# Ranking minibinder variants against RsfS

The target is the ribosomal silencing factor RsfS from Flavobacteriales.

Target sequence: MVREVVNSEILLDNIINSIQEVKADDVCTIDLRNIDNNFCSYFVICNGTSNVHVNSIVGSIQKKISKKLREKPFNTEGESNGEWVLIDYVDIIVHVFQKKMRDYYNLEELWGDASIKKISSKINNEKIKK

Starting binder sequence: SLALERQLRREHAELRAEVIQAKKNGDDMTDIKKKVQKLLRRLMKAPGGRWAVPLIMDIIDVYNHQ

Backbone model:
Amino acid sequence: MVREVVNSEILLDNIINSIQEVKADDVCTIDLRNIDNNFCSYFVICNGTSNVHVNSIVGSIQKKISKKLREKPFNTEGESNGEWVLIDYVDIIVHVFQKKMRDYYNLEELWGDASIKKISSKINNEKIKK
Amino acid sequence: SLALERQLRREHAELRAEVIQAKKNGDDMTDIKKKVQKLLRRLMKAPGGRWAVPLIMDIIDVYNHQ
């Protein structure tokens, strides 16, 4: 009998789905499995349009993961400002930015040597070069 | 823990200065990028880490924009 698929992949899929349900933009994953010392397997990065939208995305993720998978984050930071919220699910760290803050901090550049995957529910309007 | 917080604040200050000096000198940034990535992972995993978020924001800002 085949065992269930690795929990981090299930967690990843549910995080992405919850982000898409609240219509977050520019969702990407950074695959860290071959680059770091096993701190975590993935970053998930997305942005909202306001501090209210950012907190809505954060709440959607936490609610869905709690209901579907009975997992709680190890740590959540940045909620009070809603500019950049970090949700630590141990093997996956989720970063929810306001768009302007995502563009300014450019977290993806620091891991540009990693495998970055853009996730879109429809046609991506931006041309992605790197 | 206060000990971990103090250690990471010190490491942040030291790396911050290193980034600024290297950018000023036009040094190769490959090793510094790895140090920044390592510090960020430690800060992101710090337990009870409200104090860590400003350090994360600061070191990324210095690295990318200073």

All structures and outcomes here are computed predictions, plausible but untested by experiment.

## Step 1

Is it favourable or unfavourable for binding to change the binder's K to L at position 33, I to V at 56 and D to E at 61?

It is predicted to be unfavourable, so the starting design remains the baseline. There, binder K33 lies against target L110, I56 against target W84, and D61 hydrogen-bonds to target Y104. The variant cannot be placed reliably on the target, leaving the cause unclear.

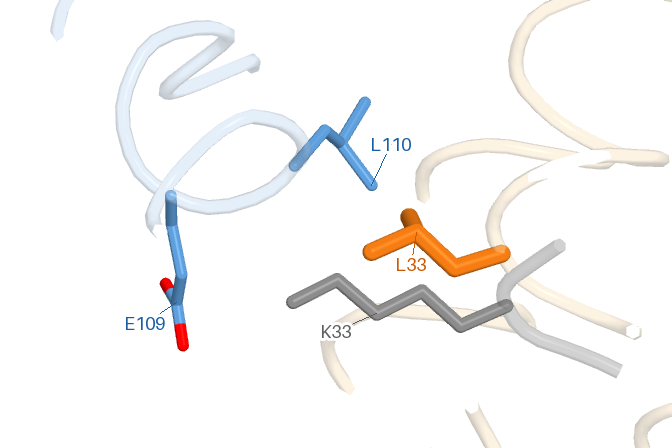
K to L at binder position 33, with the old side chain gray, the new one orange, and target E109 and L110 blue. In every panel, a dashed line is a polar contact in that particular model; only those that persist from model to model count as bonds in the text.

## Step 2

True or false: K to Y at position 33 with K to A at 45 would favour binding?

False; the pair is predicted to disfavour it. Binder K33 originally touches target L110, while K45 forms a salt bridge with target D88 and a hydrogen bond to the V90 backbone. Alanine's side chain can do neither, which may contribute, but the variant's bound arrangement is uncertain.

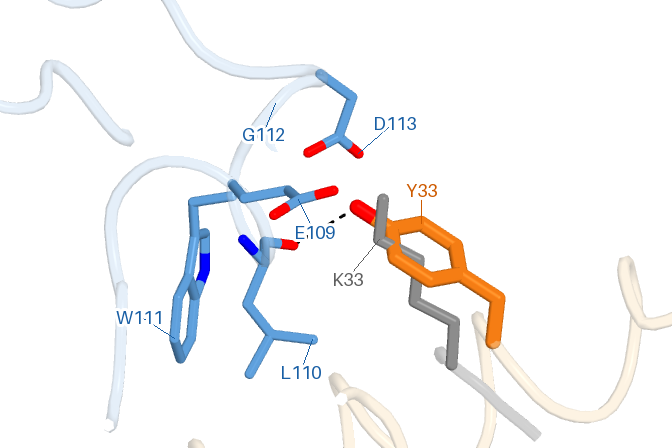
K to Y at binder position 33, near target E109, L110 and W111.

## Step 3

How should Q to I at position 37 with I to V at 56 rank against the baseline?

Below it, in predicted binding. Binder Q37 hydrogen-bonds to the backbone of target L110 and rests on W111. Isoleucine lacks the amide for that bond, and valine at 56 has less reach toward target W84. Either could matter, though no dependable complex emerges.

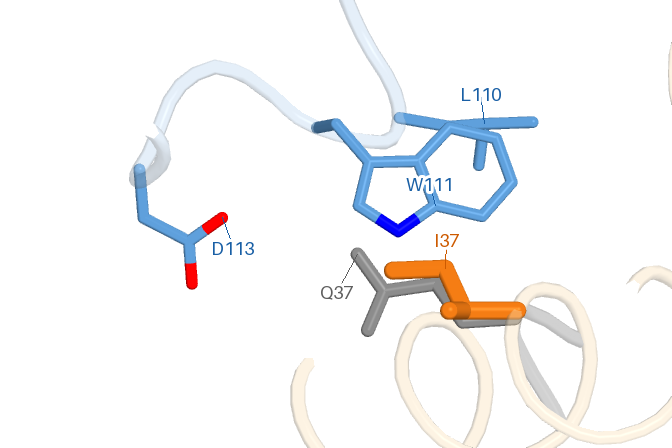
Q to I at binder position 37, overlaid on the earlier pose beside target L110, W111 and D113.

## Step 4

In what direction, if any, would I to V at position 56 with I to W at 60 move binding?

Downward, by prediction. Binder I60 sits among target W84, Y105 and L110, where tryptophan may be too bulky. However, the variant's placement is uncertain, and valine at 56 also appears in steps 1 and 3, so either replacement could be responsible.

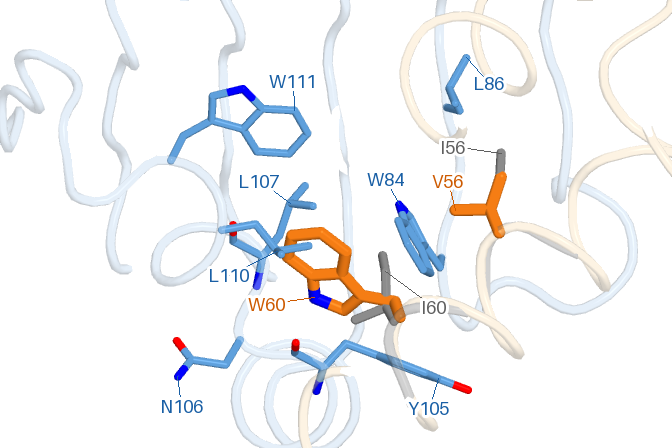
I to W at binder position 60 and I to V at 56, overlaid on the earlier pose near target W84, Y105 and L110.

## Step 5

Would you keep or drop M to A at position 44?

Drop it; predicted binding suffers. From the binder's second helix, M44 reaches target F43, L86, I93 and H95, a largely hydrophobic patch on the strands. The variant has no reliable bound structure, but alanine is probably too short to cover this patch.

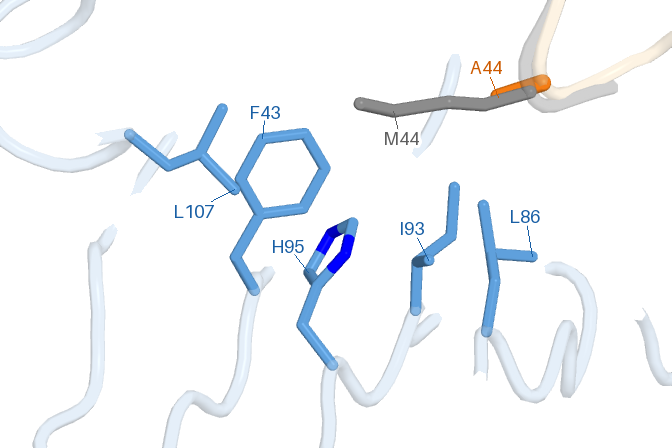
M to A at binder position 44, overlaid on the earlier pose with target F43, L86, I93 and H95.

## Step 6

Does I to L at position 60 help, hurt or make no difference?

It helps predicted binding greatly and gives a new baseline. On the binder's third helix, L60 still touches target W84 and Y105 but gives up L110, while binder K45 gains contact with target F39. These contacts hardly explain so large a gain. Leucine branches farther from the backbone than isoleucine, which may suit both the helix and the site.

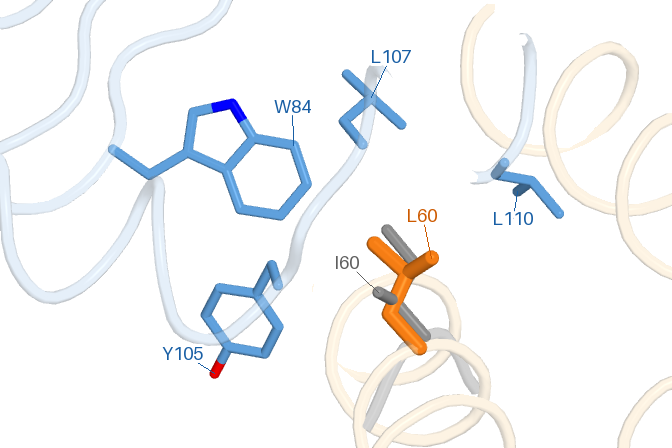
I to L at binder position 60, among target W84, Y105, L107 and L110.

## Step 7

Is K to R at position 45 with V to L at 53 favourable or unfavourable?

Strongly favourable in the prediction, and both are carried forward. Binder R45 keeps lysine's links to target D88 and V90, adding a hydrogen bond to the F39 backbone and packing against V90. Binder V53 only grazes target E77, whereas the longer L53 rests on E77 and W84. Either replacement, or both, could supply the gain.

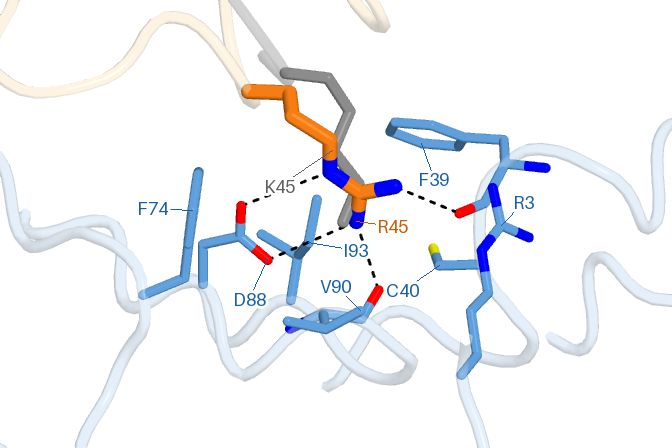
K to R at binder position 45, with target F39, D88 and V90.

## Step 8

True or false: L to N at position 53 with H to M at 65 would favour binding?

False; modelled binding weakens. The binder's polar N53 loses target W84 and only brushes E77. Binder H65 lies against target Y104 and hydrogen-bonds to its backbone, but M65 finds no lasting partner. New polar links to target D113 elsewhere apparently fail to offset the losses.

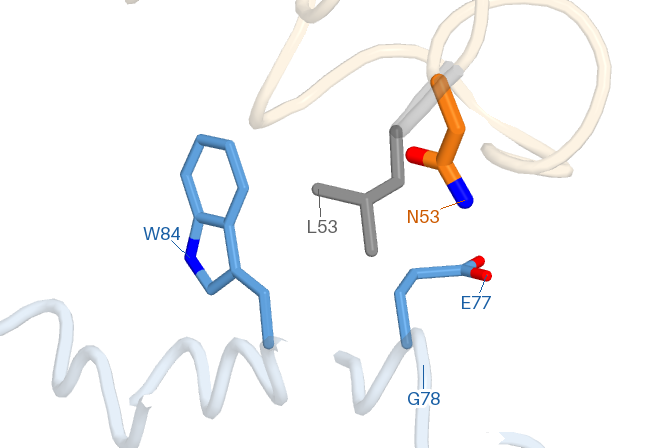
L to N at binder position 53, near target E77, G78 and W84.

## Step 9

Where should L to V at position 40, R to H at 50 and L to F at 53 together rank against the baseline?

Above it in predicted binding, so this variant takes its place. Binder F53 extends leucine's contacts to target G78 and L86. V40 still touches target W111, and the loop residue H50 bonds through its backbone to target E77, which R50 only skims. Binder K33 and Q37 also gain hydrogen bonds. The broader ring at 53 is a plausible contributor, but is not tested alone.

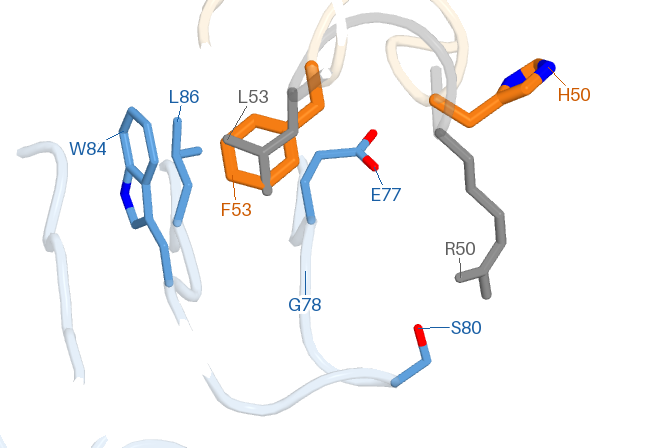
L to F at binder position 53 and R to H at 50, with target E77, G78, W84 and L86.

## Step 10

Which way, if any, would R to M at position 41 with H to G at 50 move binding?

Predicted binding stays about level, and the baseline stands. Binder M41 trades arginine's salt bridge and hydrogen bond with target D36 for packing against N38, F43 and W111, keeping F39. Binder G50 loses the backbone bond to target E77. The added packing may balance the lost polar contacts.

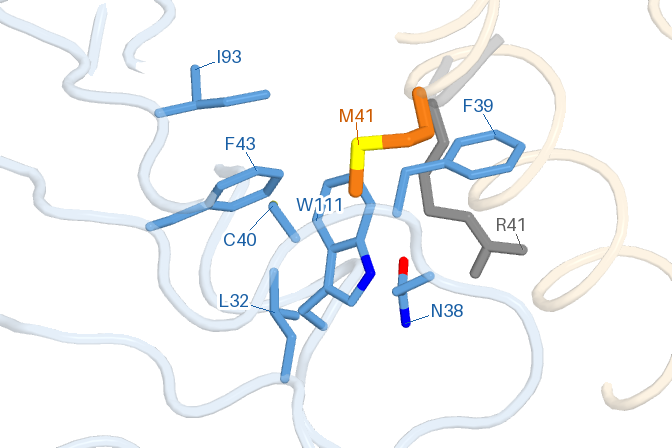
R to M at binder position 41, with target N38, F39, F43 and W111.

## Step 11

Would you keep or drop the combination of K to R at position 33, Q to K at 37 and D to E at 61?

Either way, expected binding hardly shifts, so the baseline stays. Binder R33 forms a salt bridge with target E109, but K37 loses glutamine's hydrogen bonds to target L110 and D113. Binder E61 engages target Y104 as aspartate does. The gains and losses may cancel.

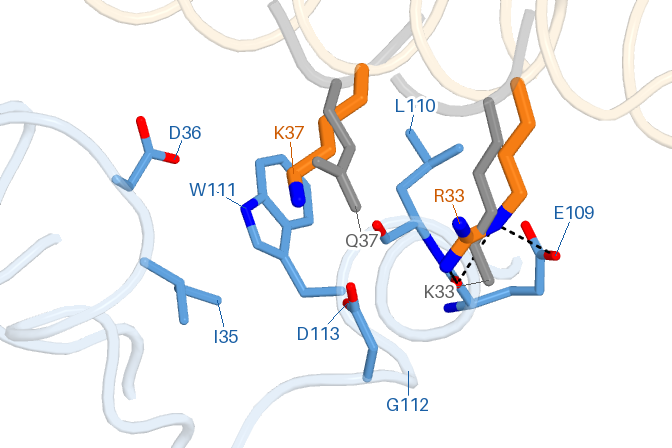
Q to K at binder position 37 and K to R at 33, near target E109, L110, W111 and D113.

## Step 12

How would you rate K to D at position 33, M to I at 57 and L to I at 60 together: helpful, harmful or neutral?

Very harmful to predicted binding. Binder D33 loses lysine's contacts with target E109 and may be repelled by its like charge. Both isoleucines still touch target W84 and Y105, so their contacts explain little. Yet position 60 reverses step 6, making it another likely contributor.

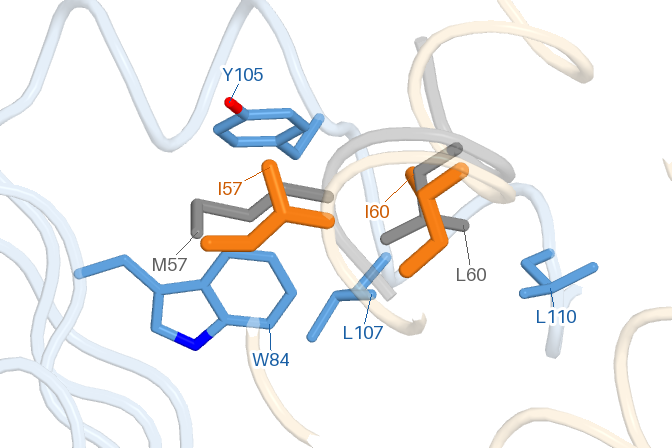
L to I at binder position 60 and M to I at 57, beside target W84 and Y105.

## Step 13

Is H to G at position 50, on its own, favourable or unfavourable?

Neither; the prediction looks neutral, and the baseline keeps H50. The binder loop loses its backbone hydrogen bond to target E77 at no evident cost, suggesting that this bond adds little. It also implies that methionine at 41 is roughly neutral in step 10.

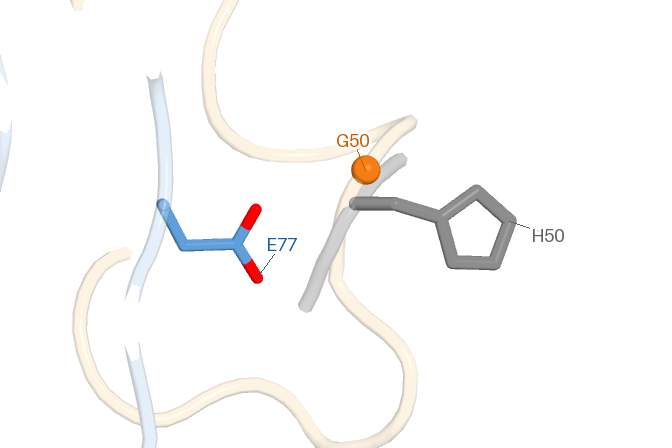
H to G at binder position 50, beside target E77.

## Step 14

True or false: N to Y at position 64 would favour binding?

True, as modelled, and the variant becomes the baseline. Binder N64 hydrogen-bonds to the backbone of target Y105. Y64 instead lies against target Y105, N106 and E109, with hydrogen bonds to E109 and the backbones of N106 and L110. Tyrosine probably suits this partly polar surface by combining a broad ring with a hydroxyl group.

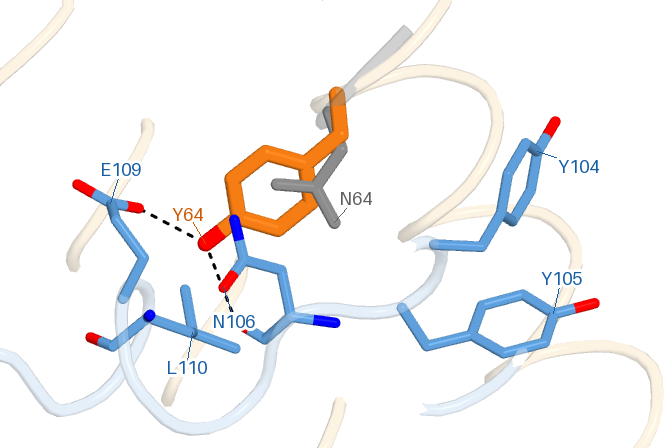
N to Y at binder position 64, with target Y105, N106, E109 and L110.

## Step 15

How should M to I at position 44 with L to S at 60 rank against the baseline?

Below it, in computed binding. Binder I44 retains target F43 and L86 but misses H95 and L107. Binder S60 exchanges packing against target W84 and Y105 for a hydrogen bond to the Y105 backbone. Reduced nonpolar coverage at either position could explain the decline.

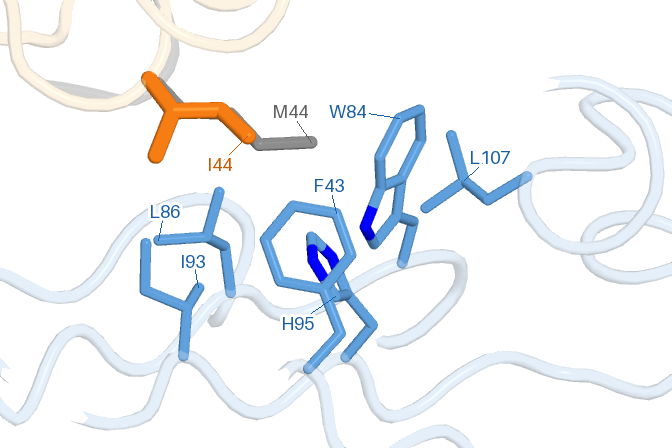
M to I at binder position 44, with target F43, L86, H95 and L107.

## Step 16

In what direction, if any, would Y to T at position 64 move binding?

Downward, according to the prediction. Binder T64 only grazes target Y104 and Y105, losing tyrosine's packing and hydrogen bonds. Binder K33 also loses its salt bridge with target E109. Threonine has a hydroxyl too, so tyrosine's advantage probably depends on its ring and reach.

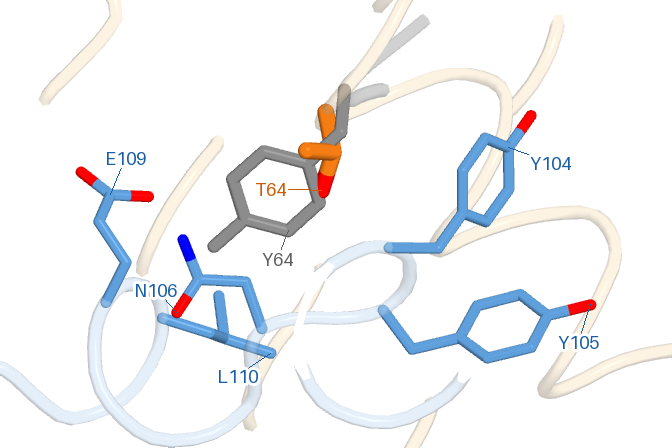
Y to T at binder position 64, near target Y104, Y105, N106 and E109.

## Step 17

Would you keep or drop a variant with K to N at position 33, G to K at 49 and L to F at 60?

Drop it; predicted binding suffers badly. Binder F60 adds target L107 and L110 to its partners, and K49 settles against target N75 and E77. However, binder N33 loses target E109, Y64 loses its hydrogen bond to that residue, and F53 leaves target G78. The larger side chains may disturb the surrounding fit despite touching more themselves.

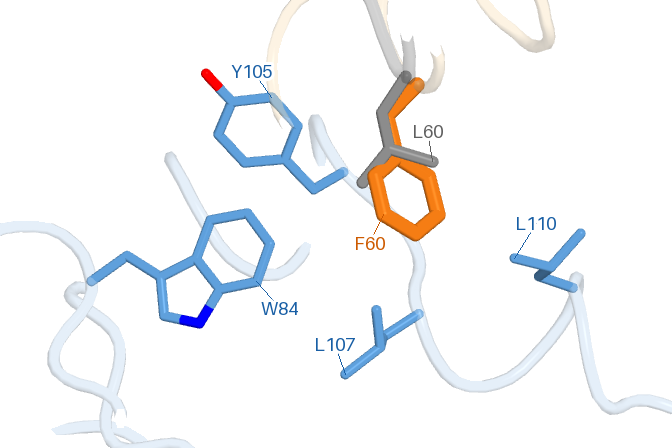
L to F at binder position 60, among target W84, Y105, L107 and L110.

## Step 18

Does R to K at position 45 with F to L at 53 help, hurt or make no difference?

It makes little predicted difference, and the baseline is retained. Binder K45 loses the hydrogen bond to target F39 but preserves the D88 salt bridge and V90 backbone bond. Binder L53 gives up target G78 and L86 while holding E77 and W84. The surviving contacts may be the more important ones.

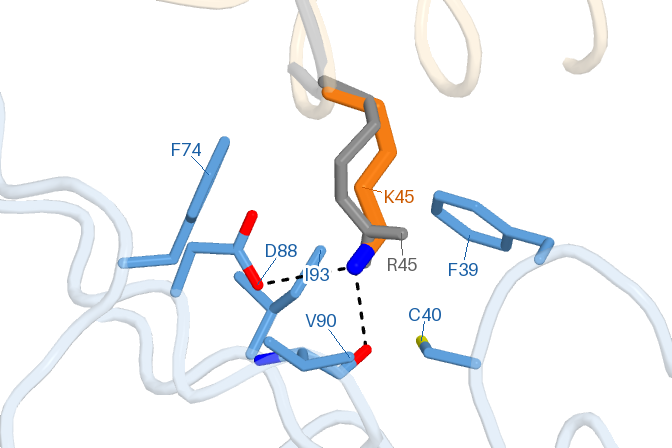
R to K at binder position 45, with target F39, D88 and V90.

## Step 19

Is combining G to S at position 49, F to Y at 53 and Y to I at 63 favourable or unfavourable?

Unfavourable for predicted binding. Binder S49 gains a hydrogen bond to target E77, and Y53 gains one to the backbone of target W84 while losing G78. Binder I63 lacks tyrosine's faint contact with target E109. Elsewhere, binder K33 and V40 lose contacts with target E109 and L110 respectively, which may outweigh the new bonds.

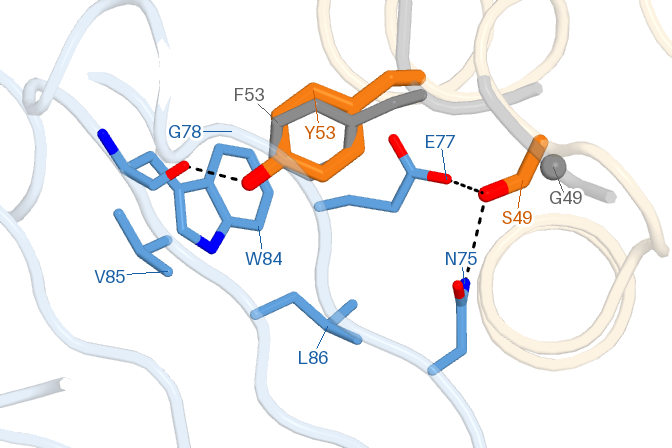
F to Y at binder position 53 and G to S at 49, near target E77, G78, W84 and L86.

## What the predictions favour against RsfS

The best design is the step 14 variant, with a confidently modelled interface and predicted binding far above the start. It carries the replacements that give V40, R45, H50, F53, L60 and Y64.

Final binder sequence: SLALERQLRREHAELRAEVIQAKKNGDDMTDIKKKVQKLVRRLMRAPGGHWAFPLIMDILDVYYHQ

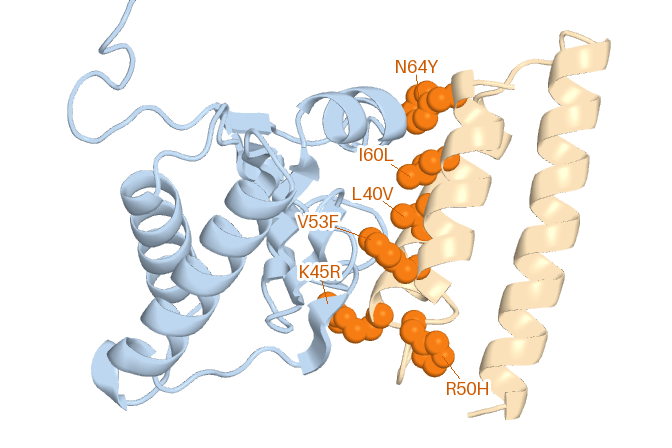
The final complex, with the target pale blue, the binder pale orange and side chains that differ from the start as orange spheres.

The clearest preferences come from single replacements. The predictions favour a long, flexible methionine at binder position 44 over target F43, L86 and H95, leucine at 60 against target W84 and Y105, and tyrosine at 64 reaching target N106 and E109.

Combined replacements suggest, less firmly, leucine or phenylalanine at binder position 53 against target W84, and lysine or arginine at 45 and 33, facing target D88 and E109 respectively. Binder Q37, I56, M57, D61 and H65 add packing and hydrogen bonds around these positions, while 41 and 50 tolerate the alternatives tried.

The predictions argue against alanine at binder position 44, isoleucine at 60 and threonine at 64. Valine at 56, loss of the positive charge at 33, and serine or an aromatic ring at 60 also warrant caution, although each appears only alongside other replacements. Overall, the models favour side chains that fit the target's hydrophobic surface while preserving the polar contacts around it.